The phage gp6-like head-tail connector protein poses a mixed chemical problem. The site spans helices and loops where charged side chains lie among aromatic and aliphatic ones, so an antibody must cover greasy surface while finding partners for the polar groups it takes out of water.

Target sequence: MLELEVVKKHCRIEPDFTDDDSLLTLYIGAASRYVETWTRRKMYESETSEGYADDPDSILPGDDVKAAMLLLIGHWYENRETVSVGQAATDIPFTVESLLQPYKIYGI

Starting antibody Fv: VH: QITLKESGPTLVKPTQTLTLTCSFSGFSLSTSGFNVGWIRQPPGKALEWLALIHSNDLKRHTTSLKTRLTISKDTSKNQVVLTMTNMDPVDTATYYCARSASGIEYPDEDDFIWGQGTTVTVSS VL: ELVLTQPPSVSAAPGQKVTISCSGSSSDWGLLLISWYQQLPGTAPKLLIYDNNKRLSGIPDRFSGSKSGTSATLGITGLQTGDEADYYCGTYDSSLNELVFGGGTELTVL

Here is the predicted structure of the unmutated complex.
Amino acid sequence: MLELEVVKKHCRIEPDFTDDDSLLTLYIGAASRYVETWTRRKMYESETSEGYADDPDSILPGDDVKAAMLLLIGHWYENRETVSVGQAATDIPFTVESLLQPYKIYGI
Amino acid sequence: QITLKESGPTLVKPTQTLTLTCSFSGFSLSTSGFNVGWIRQPPGKALEWLALIHSNDLKRHTTSLKTRLTISKDTSKNQVVLTMTNMDPVDTATYYCARSASGIEYPDEDDFIWGQGTTVTVSS
Amino acid sequence: ELVLTQPPSVSAAPGQKVTISCSGSSSDWGLLLISWYQQLPGTAPKLLIYDNNKRLSGIPDRFSGSKSGTSATLGITGLQTGDEADYYCGTYDSSLNELVFGGGTELTVL
Repeated sequence: MLELEVVKKHCRIEPDFTDDDSLLTLYIGAASRYVETWTRRKMYESETSEGYADDPDSILPGDDVKAAMLLLIGHWYENRETVSVGQAATDIPFTVESLLQPYKIYGI
Repeated sequence: QITLKESGPTLVKPTQTLTLTCSFSGFSLSTSGFNVGWIRQPPGKALEWLALIHSNDLKRHTTSLKTRLTISKDTSKNQVVLTMTNMDPVDTATYYCARSASGIEYPDEDDFIWGQGTTVTVSS
Repeated sequence: ELVLTQPPSVSAAPGQKVTISCSGSSSDWGLLLISWYQQLPGTAPKLLIYDNNKRLSGIPDRFSGSKSGTSATLGITGLQTGDEADYYCGTYDSSLNELVFGGGTELTVL
């Protein structure tokens, strides 16, 4: 799963500045839910996670998925006074969609 | 060109089991990167999603009908089959199958194809 | 347990613009990806708009989608008599892993 330390580095926050740690932890969760909803896949921490082996529509937080999550969190953090979490896709960086596109399940 | 055709009985008695078949042309179920869903529409009413099966055999069912629905695919016959148990007059509807591509960029009309639908009446 | 609500009917004259709304009360509304379907009389539905605002290749650009707040909107400009149909919004409910349709909107072109 995406580490808080990596998120703080991405947002250019010093490691010992902890005032926003709970907000960033909330954003990690929100980014995970965004990825799952957008792709229609369940995210697992690793290949050894319970249920992973039996789920053909799984997604792991590899470098591409982590990069997408970091872009989401950075966007929400930069705009935290004007943009709510989960705002419509038109407010999300285009590169998020490009990174997630290979995992996207469509249709009905 | 991909086409889908639903087939099955047009009249079913209450309590009987309905079996519907979706047959494909121009597309093989032995490939990957797709799902096939079933949607119904009672006369003059809204669309209701029922179930889907993914090319990797993942299955989803609408919660309200989960115990009554079974979906499967038979790649040798190039067919997807929906079974619905304990039919009731409220289940009278047009039943559609639909195929969607998965994992593609910039989908077009050919990536989302519906069958013509088959009308099933449930009556004594 | 997501319910999508649409007006039962809308109407407008040829050449005019019409909008069809779709609203839901889910706390996850901001994450949802709304699709729009057209069902011409006597035919199967077809997909027009996916991912809130993306038009399938081949669909005329007078059809558009948008989403904000607690509602999504299908817009149709340059209205033609051939646009007379039922329109459905739909989305994937990730909490139940099921697809949901709205109740549908009958468009009449007068």

The structures and binding effects described here are computed, and none has been measured. Numbering is sequential along each chain. Antibody residues are marked heavy or light, and all others belong to the target. Each round mutates the best design so far, called the reference.

Round 1 changes heavy leucine 58 to phenylalanine in CDR-H2, where the leucine rests against target Pro56 and Asp57. Predicted binding is essentially unchanged, and leucine stays. The ring touches only Pro56, so extra bulk seems to offer nothing here.

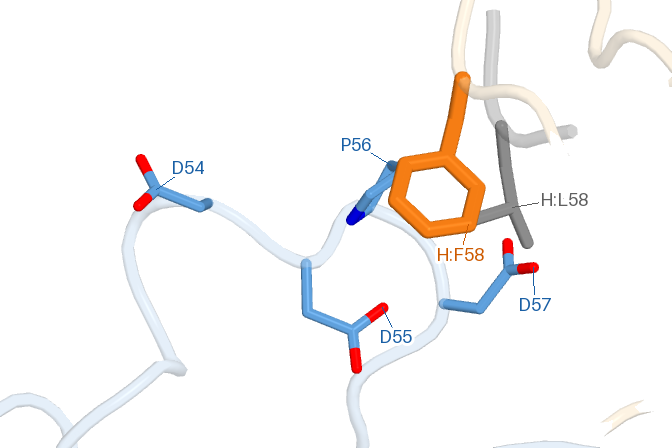
Heavy leucine 58 (gray) to phenylalanine (orange), with target Asp55, Pro56 and Asp57 (blue). These views use one predicted model apiece and draw its polar contacts as dashes; the text follows the consensus of the predictions, so the two can differ.

Round 2 mutates light tyrosine 92 to lysine, replacing a CDR-L3 ring that lies against target Arg40. Predicted binding is greatly reduced, and the mutation is dropped. The complex cannot be modelled reliably, so any reason is tentative, but a positive charge beside arginine is plausibly a poor substitute for aromatic packing.

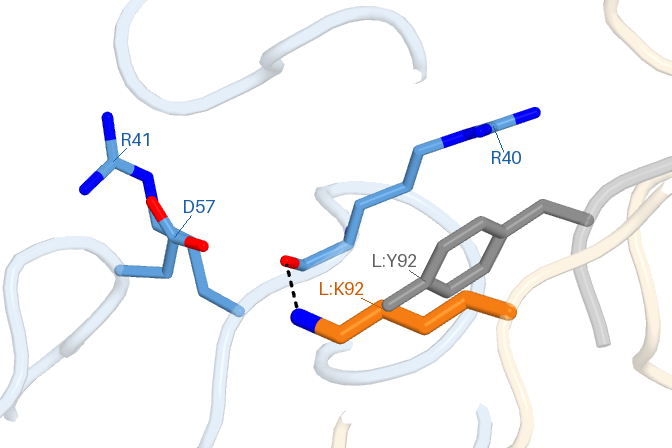
Light tyrosine 92 to lysine, with target Arg40, Arg41 and Asp57.

Round 3 takes heavy serine 102 to alanine in CDR-H3, where it grazes target Lys104, Ile105 and Tyr106. Predicted binding holds steady, and the reference stands. Alanine grazes the same residues, suggesting that the hydroxyl contributes little in this design. Elsewhere, light Leu31 loses contact with Arg33.

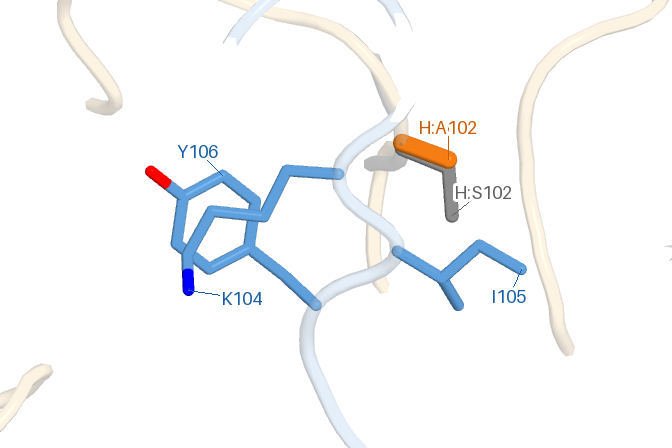
Heavy serine 102 to alanine, with target Lys104, Ile105 and Tyr106.

Round 4 changes light leucine 99 to glutamate in CDR-L3. The leucine touches Ile108, the target's last residue. Predicted binding is improved, making this the reference. Glutamate retains that contact, reaches Gly107 and forms a salt bridge with Arg40. Its methylenes probably preserve packing while its carboxylate adds a charge pair. Meanwhile, heavy His54 settles against Asp57, and heavy Trp49 loses its packing with Ile108.

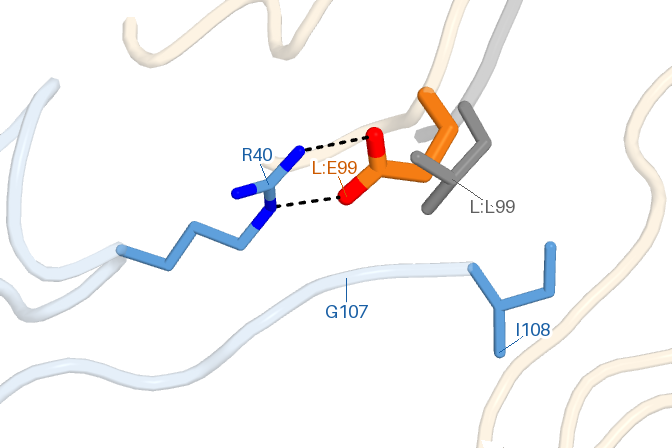
Light leucine 99 to glutamate, with target Arg40, Gly107 and Ile108.

Round 5 mutates heavy asparagine 56 to tyrosine. This CDR-H2 asparagine leans on target Pro56 and hydrogen bonds to its backbone and to Asp57. With predicted binding about the same, asparagine remains. Tyrosine keeps the packing but loses both bonds, perhaps offset by a new one between heavy His54 and Asp57.

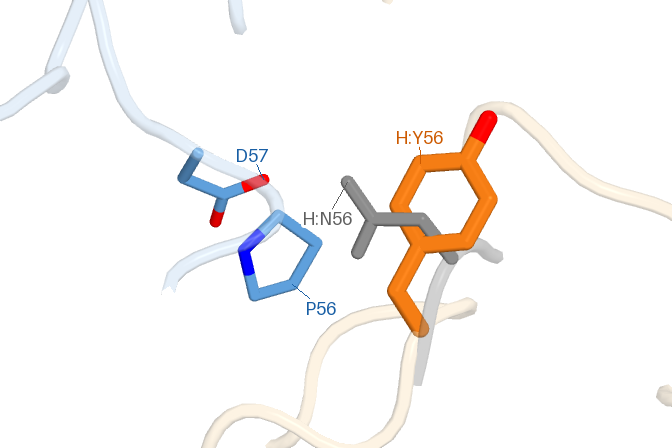
Heavy asparagine 56 to tyrosine, with target Pro56 and Asp57.

Round 6 pairs heavy histidine 54 to asparagine in CDR-H2 with light leucine 31 to isoleucine in CDR-L1. The histidine contacts target Asp57 and Ile105, and the leucine contacts Arg33 and Tyr34. Predicted binding is greatly improved, and both mutations enter the reference. Heavy Asn54 trades packing for a hydrogen bond to Asp57, while light Ile31 keeps both helix contacts and adds Trp76. An amide may suit the carboxylate better, and isoleucine's branching may fit the aromatic patch, but neither mutation can be credited separately.

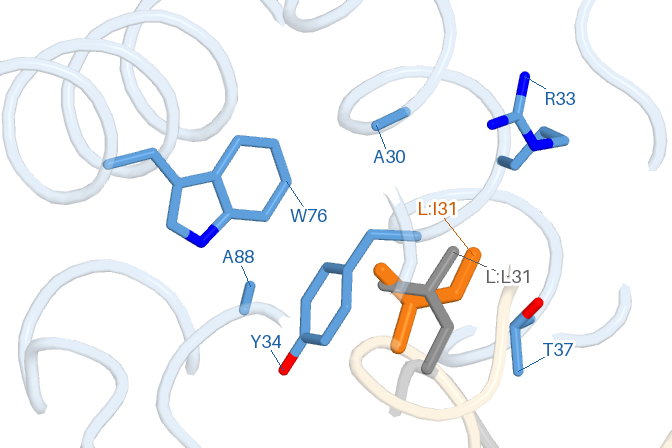
Light leucine 31 to isoleucine, with target Arg33, Tyr34 and Trp76.

Round 7 combines heavy asparagine 56 to histidine with light tyrosine 92 to histidine. The asparagine touches target Pro56 and hydrogen bonds to Asp57, while the tyrosine covers Arg40. Predicted binding is reduced, so neither is kept. The histidines still touch Pro56 and Arg40 respectively, but that Asp57 bond disappears. Heavy Ser100 shifts its hydrogen bond from the Gly107 backbone to that of Tyr106, where heavy Asn35 joins it. The lost Asp57 bond, the smaller ring against Arg40, or both could be responsible.

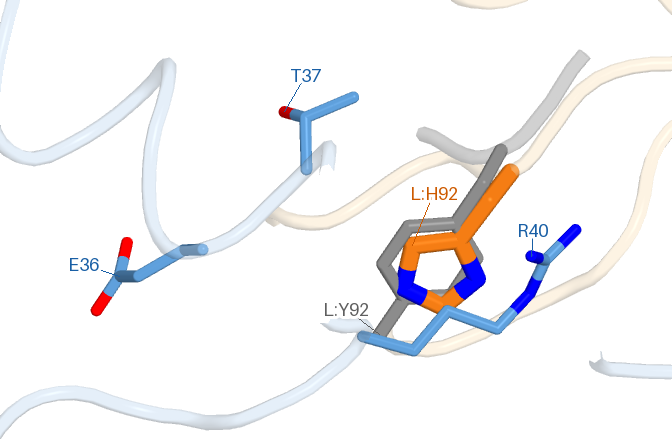
Light tyrosine 92 to histidine, with target Glu36, Thr37 and Arg40.

Round 8 takes light serine 27 to alanine in CDR-L1, where it just brushes target Gly86. There is no appreciable change in predicted binding, and serine stays. Alanine makes no lasting contact, and backbone hydrogen bonds from light Gly30 to Gly86 and heavy Gly103 to Lys104 lapse, suggesting that they carry little weight.

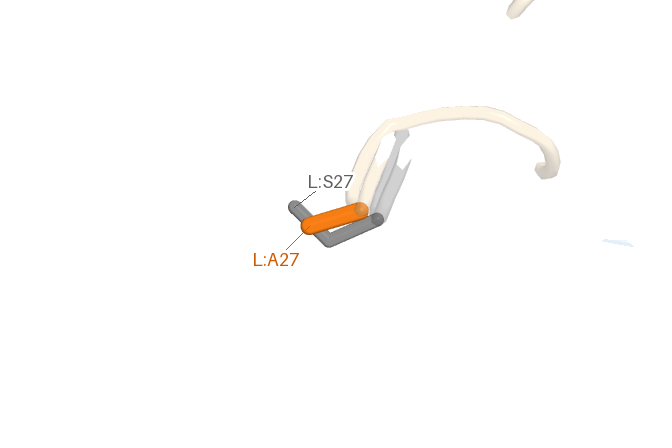
Light serine 27 to alanine, with no target residue near enough to draw.

Round 9 changes light tyrosine 92 to glutamate, again replacing the ring against target Arg40. The result is reduced predicted binding, and tyrosine is retained. Glutamate touches Arg40 and forms a salt bridge with it. Heavy Asn35 and heavy Ser100 rearrange as in round 7, light Ile31 gains Thr37, and light Asp28 loses packing with Arg33. A charge pair apparently cannot replace the broad aromatic face, perhaps because stripping water from a carboxylate is costly.

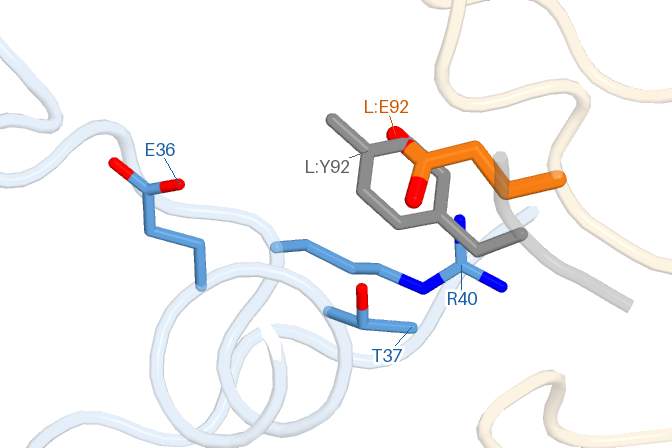
Light tyrosine 92 to glutamate, with target Glu36, Thr37 and Arg40.

Round 10 mutates heavy valine 36 to aspartate at a CDR-H1 position that scarcely reaches target Ile108. Predicted binding is much as before, leaving the reference in place. Aspartate finds no steady target partner, heavy Leu52 and heavy Ser100 lose packing with Ile108, and heavy Gly103 loses its bond to Lys104. The contacts do not explain why this is tolerated.

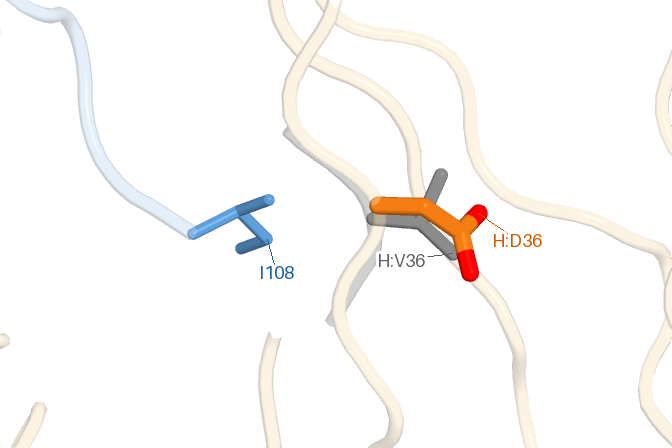
Heavy valine 36 to aspartate, with target Ile108.

Round 11 joins heavy serine 100 to arginine with light tyrosine 92 to aspartate. The CDR-H3 serine hydrogen bonds to the target's Gly107 backbone and touches Ile108, while the tyrosine meets Arg40. Predicted binding is sharply reduced, and both are discarded. Aspartate forms a salt bridge with Arg40, but heavy Arg100 merely rests on Gly107. Heavy Trp49 and heavy Leu52 lose their hold on Ile108, and heavy Asn56 its bond to Asp57. Crowding at the target's tail may compound the loss of the ring, though the effects cannot be separated.

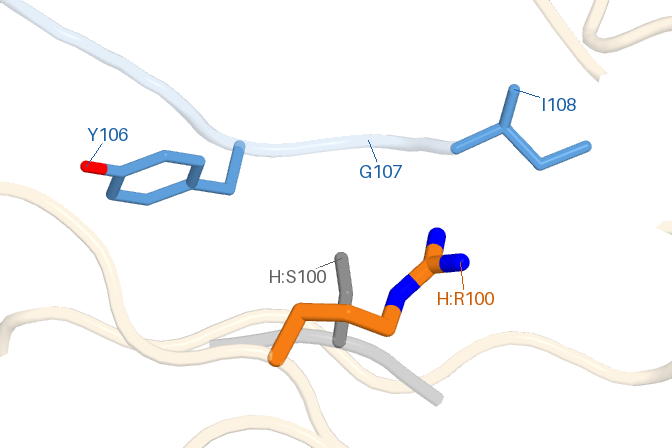
Heavy serine 100 to arginine, with target Tyr106, Gly107 and Ile108.

Round 12 takes heavy leucine 52 to alanine, shortening a CDR-H2 side chain that touches target Ile108. Predicted binding is effectively unchanged, so leucine stays. Alanine hardly reaches Ile108, and heavy Ser100 loses its contacts. However, heavy Trp49 now packs against Ile108 and heavy Asn35 bonds to its backbone, so neighbours may compensate.

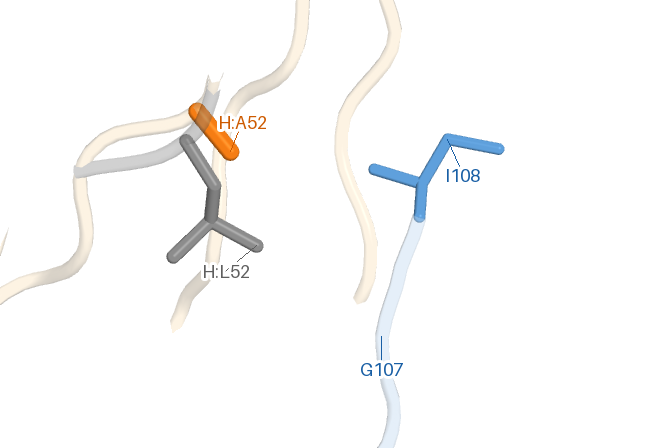
Heavy leucine 52 to alanine, with target Gly107 and Ile108.

Round 13 couples heavy asparagine 35 to phenylalanine with light tyrosine 50 to valine. The CDR-H1 asparagine skims target Ile105 through Ile108, and the framework tyrosine lies against Tyr106. The pair leaves predicted binding greatly reduced and is set aside. Phenylalanine meets Ile105 and valine still touches Tyr106, but heavy Leu52 and heavy Ser100 come away from Ile108. Added bulk may displace the tail, or valine may cover Tyr106 less well than a ring.

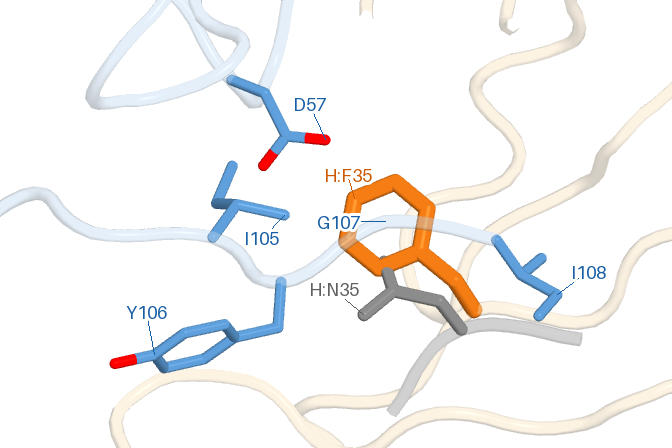
Heavy asparagine 35 to phenylalanine, with target Asp57 and Ile105 through Ile108.

Round 14 changes light asparagine 97 to arginine at a CDR-L3 position with no persistent target contact. Predicted binding is improved, and arginine joins the reference. It forms a salt bridge with Asp55 and a hydrogen bond to the Asp57 backbone, probably because its long, positive side chain spans a gap that asparagine cannot. Heavy Ser102 gains a bond to the Tyr106 backbone, while the two backbone bonds that lapse in round 8 are lost here too.

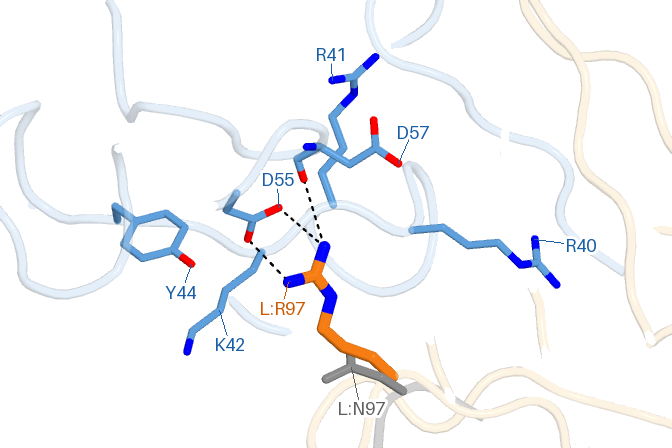
Light asparagine 97 to arginine, with target Tyr44, Asp55 and Asp57.

The best design carries heavy Asn54, light Ile31, light Arg97 and light Glu99, and its predicted binding is greatly improved over the start.

Final sequence: VH: QITLKESGPTLVKPTQTLTLTCSFSGFSLSTSGFNVGWIRQPPGKALEWLALINSNDLKRHTTSLKTRLTISKDTSKNQVVLTMTNMDPVDTATYYCARSASGIEYPDEDDFIWGQGTTVTVSS VL: ELVLTQPPSVSAAPGQKVTISCSGSSSDWGILLISWYQQLPGTAPKLLIYDNNKRLSGIPDRFSGSKSGTSATLGITGLQTGDEADYYCGTYDSSLREEVFGGGTELTVL

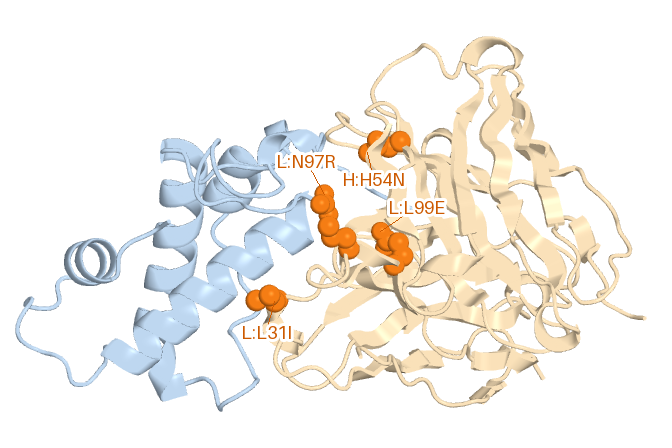
The final complex, with the target pale blue, the antibody pale orange and side chains that differ from the start as orange spheres.

Against this target, the predictions favor giving Arg40 both an aromatic face at light 92 and a carboxylate at light 99. The acidic loop from Asp55 to Asp57 suits a long cation at light 97. A small amide at heavy 54 for Asp57 and a branched hydrophobe at light 31 for Tyr34 and Trp76 are favored as a pair. Around the target's tail, the predictions support keeping small polar residues at heavy 35 and heavy 100 and a ring at light 50, although that evidence comes from double mutations. Heavy 36, 52, 56, 58 and 102 and light 27 tolerate the single substitutions tried, without gain. The predictions argue against crowding the tail and against exchanging light Tyr92 for a charged residue, even one that makes a salt bridge.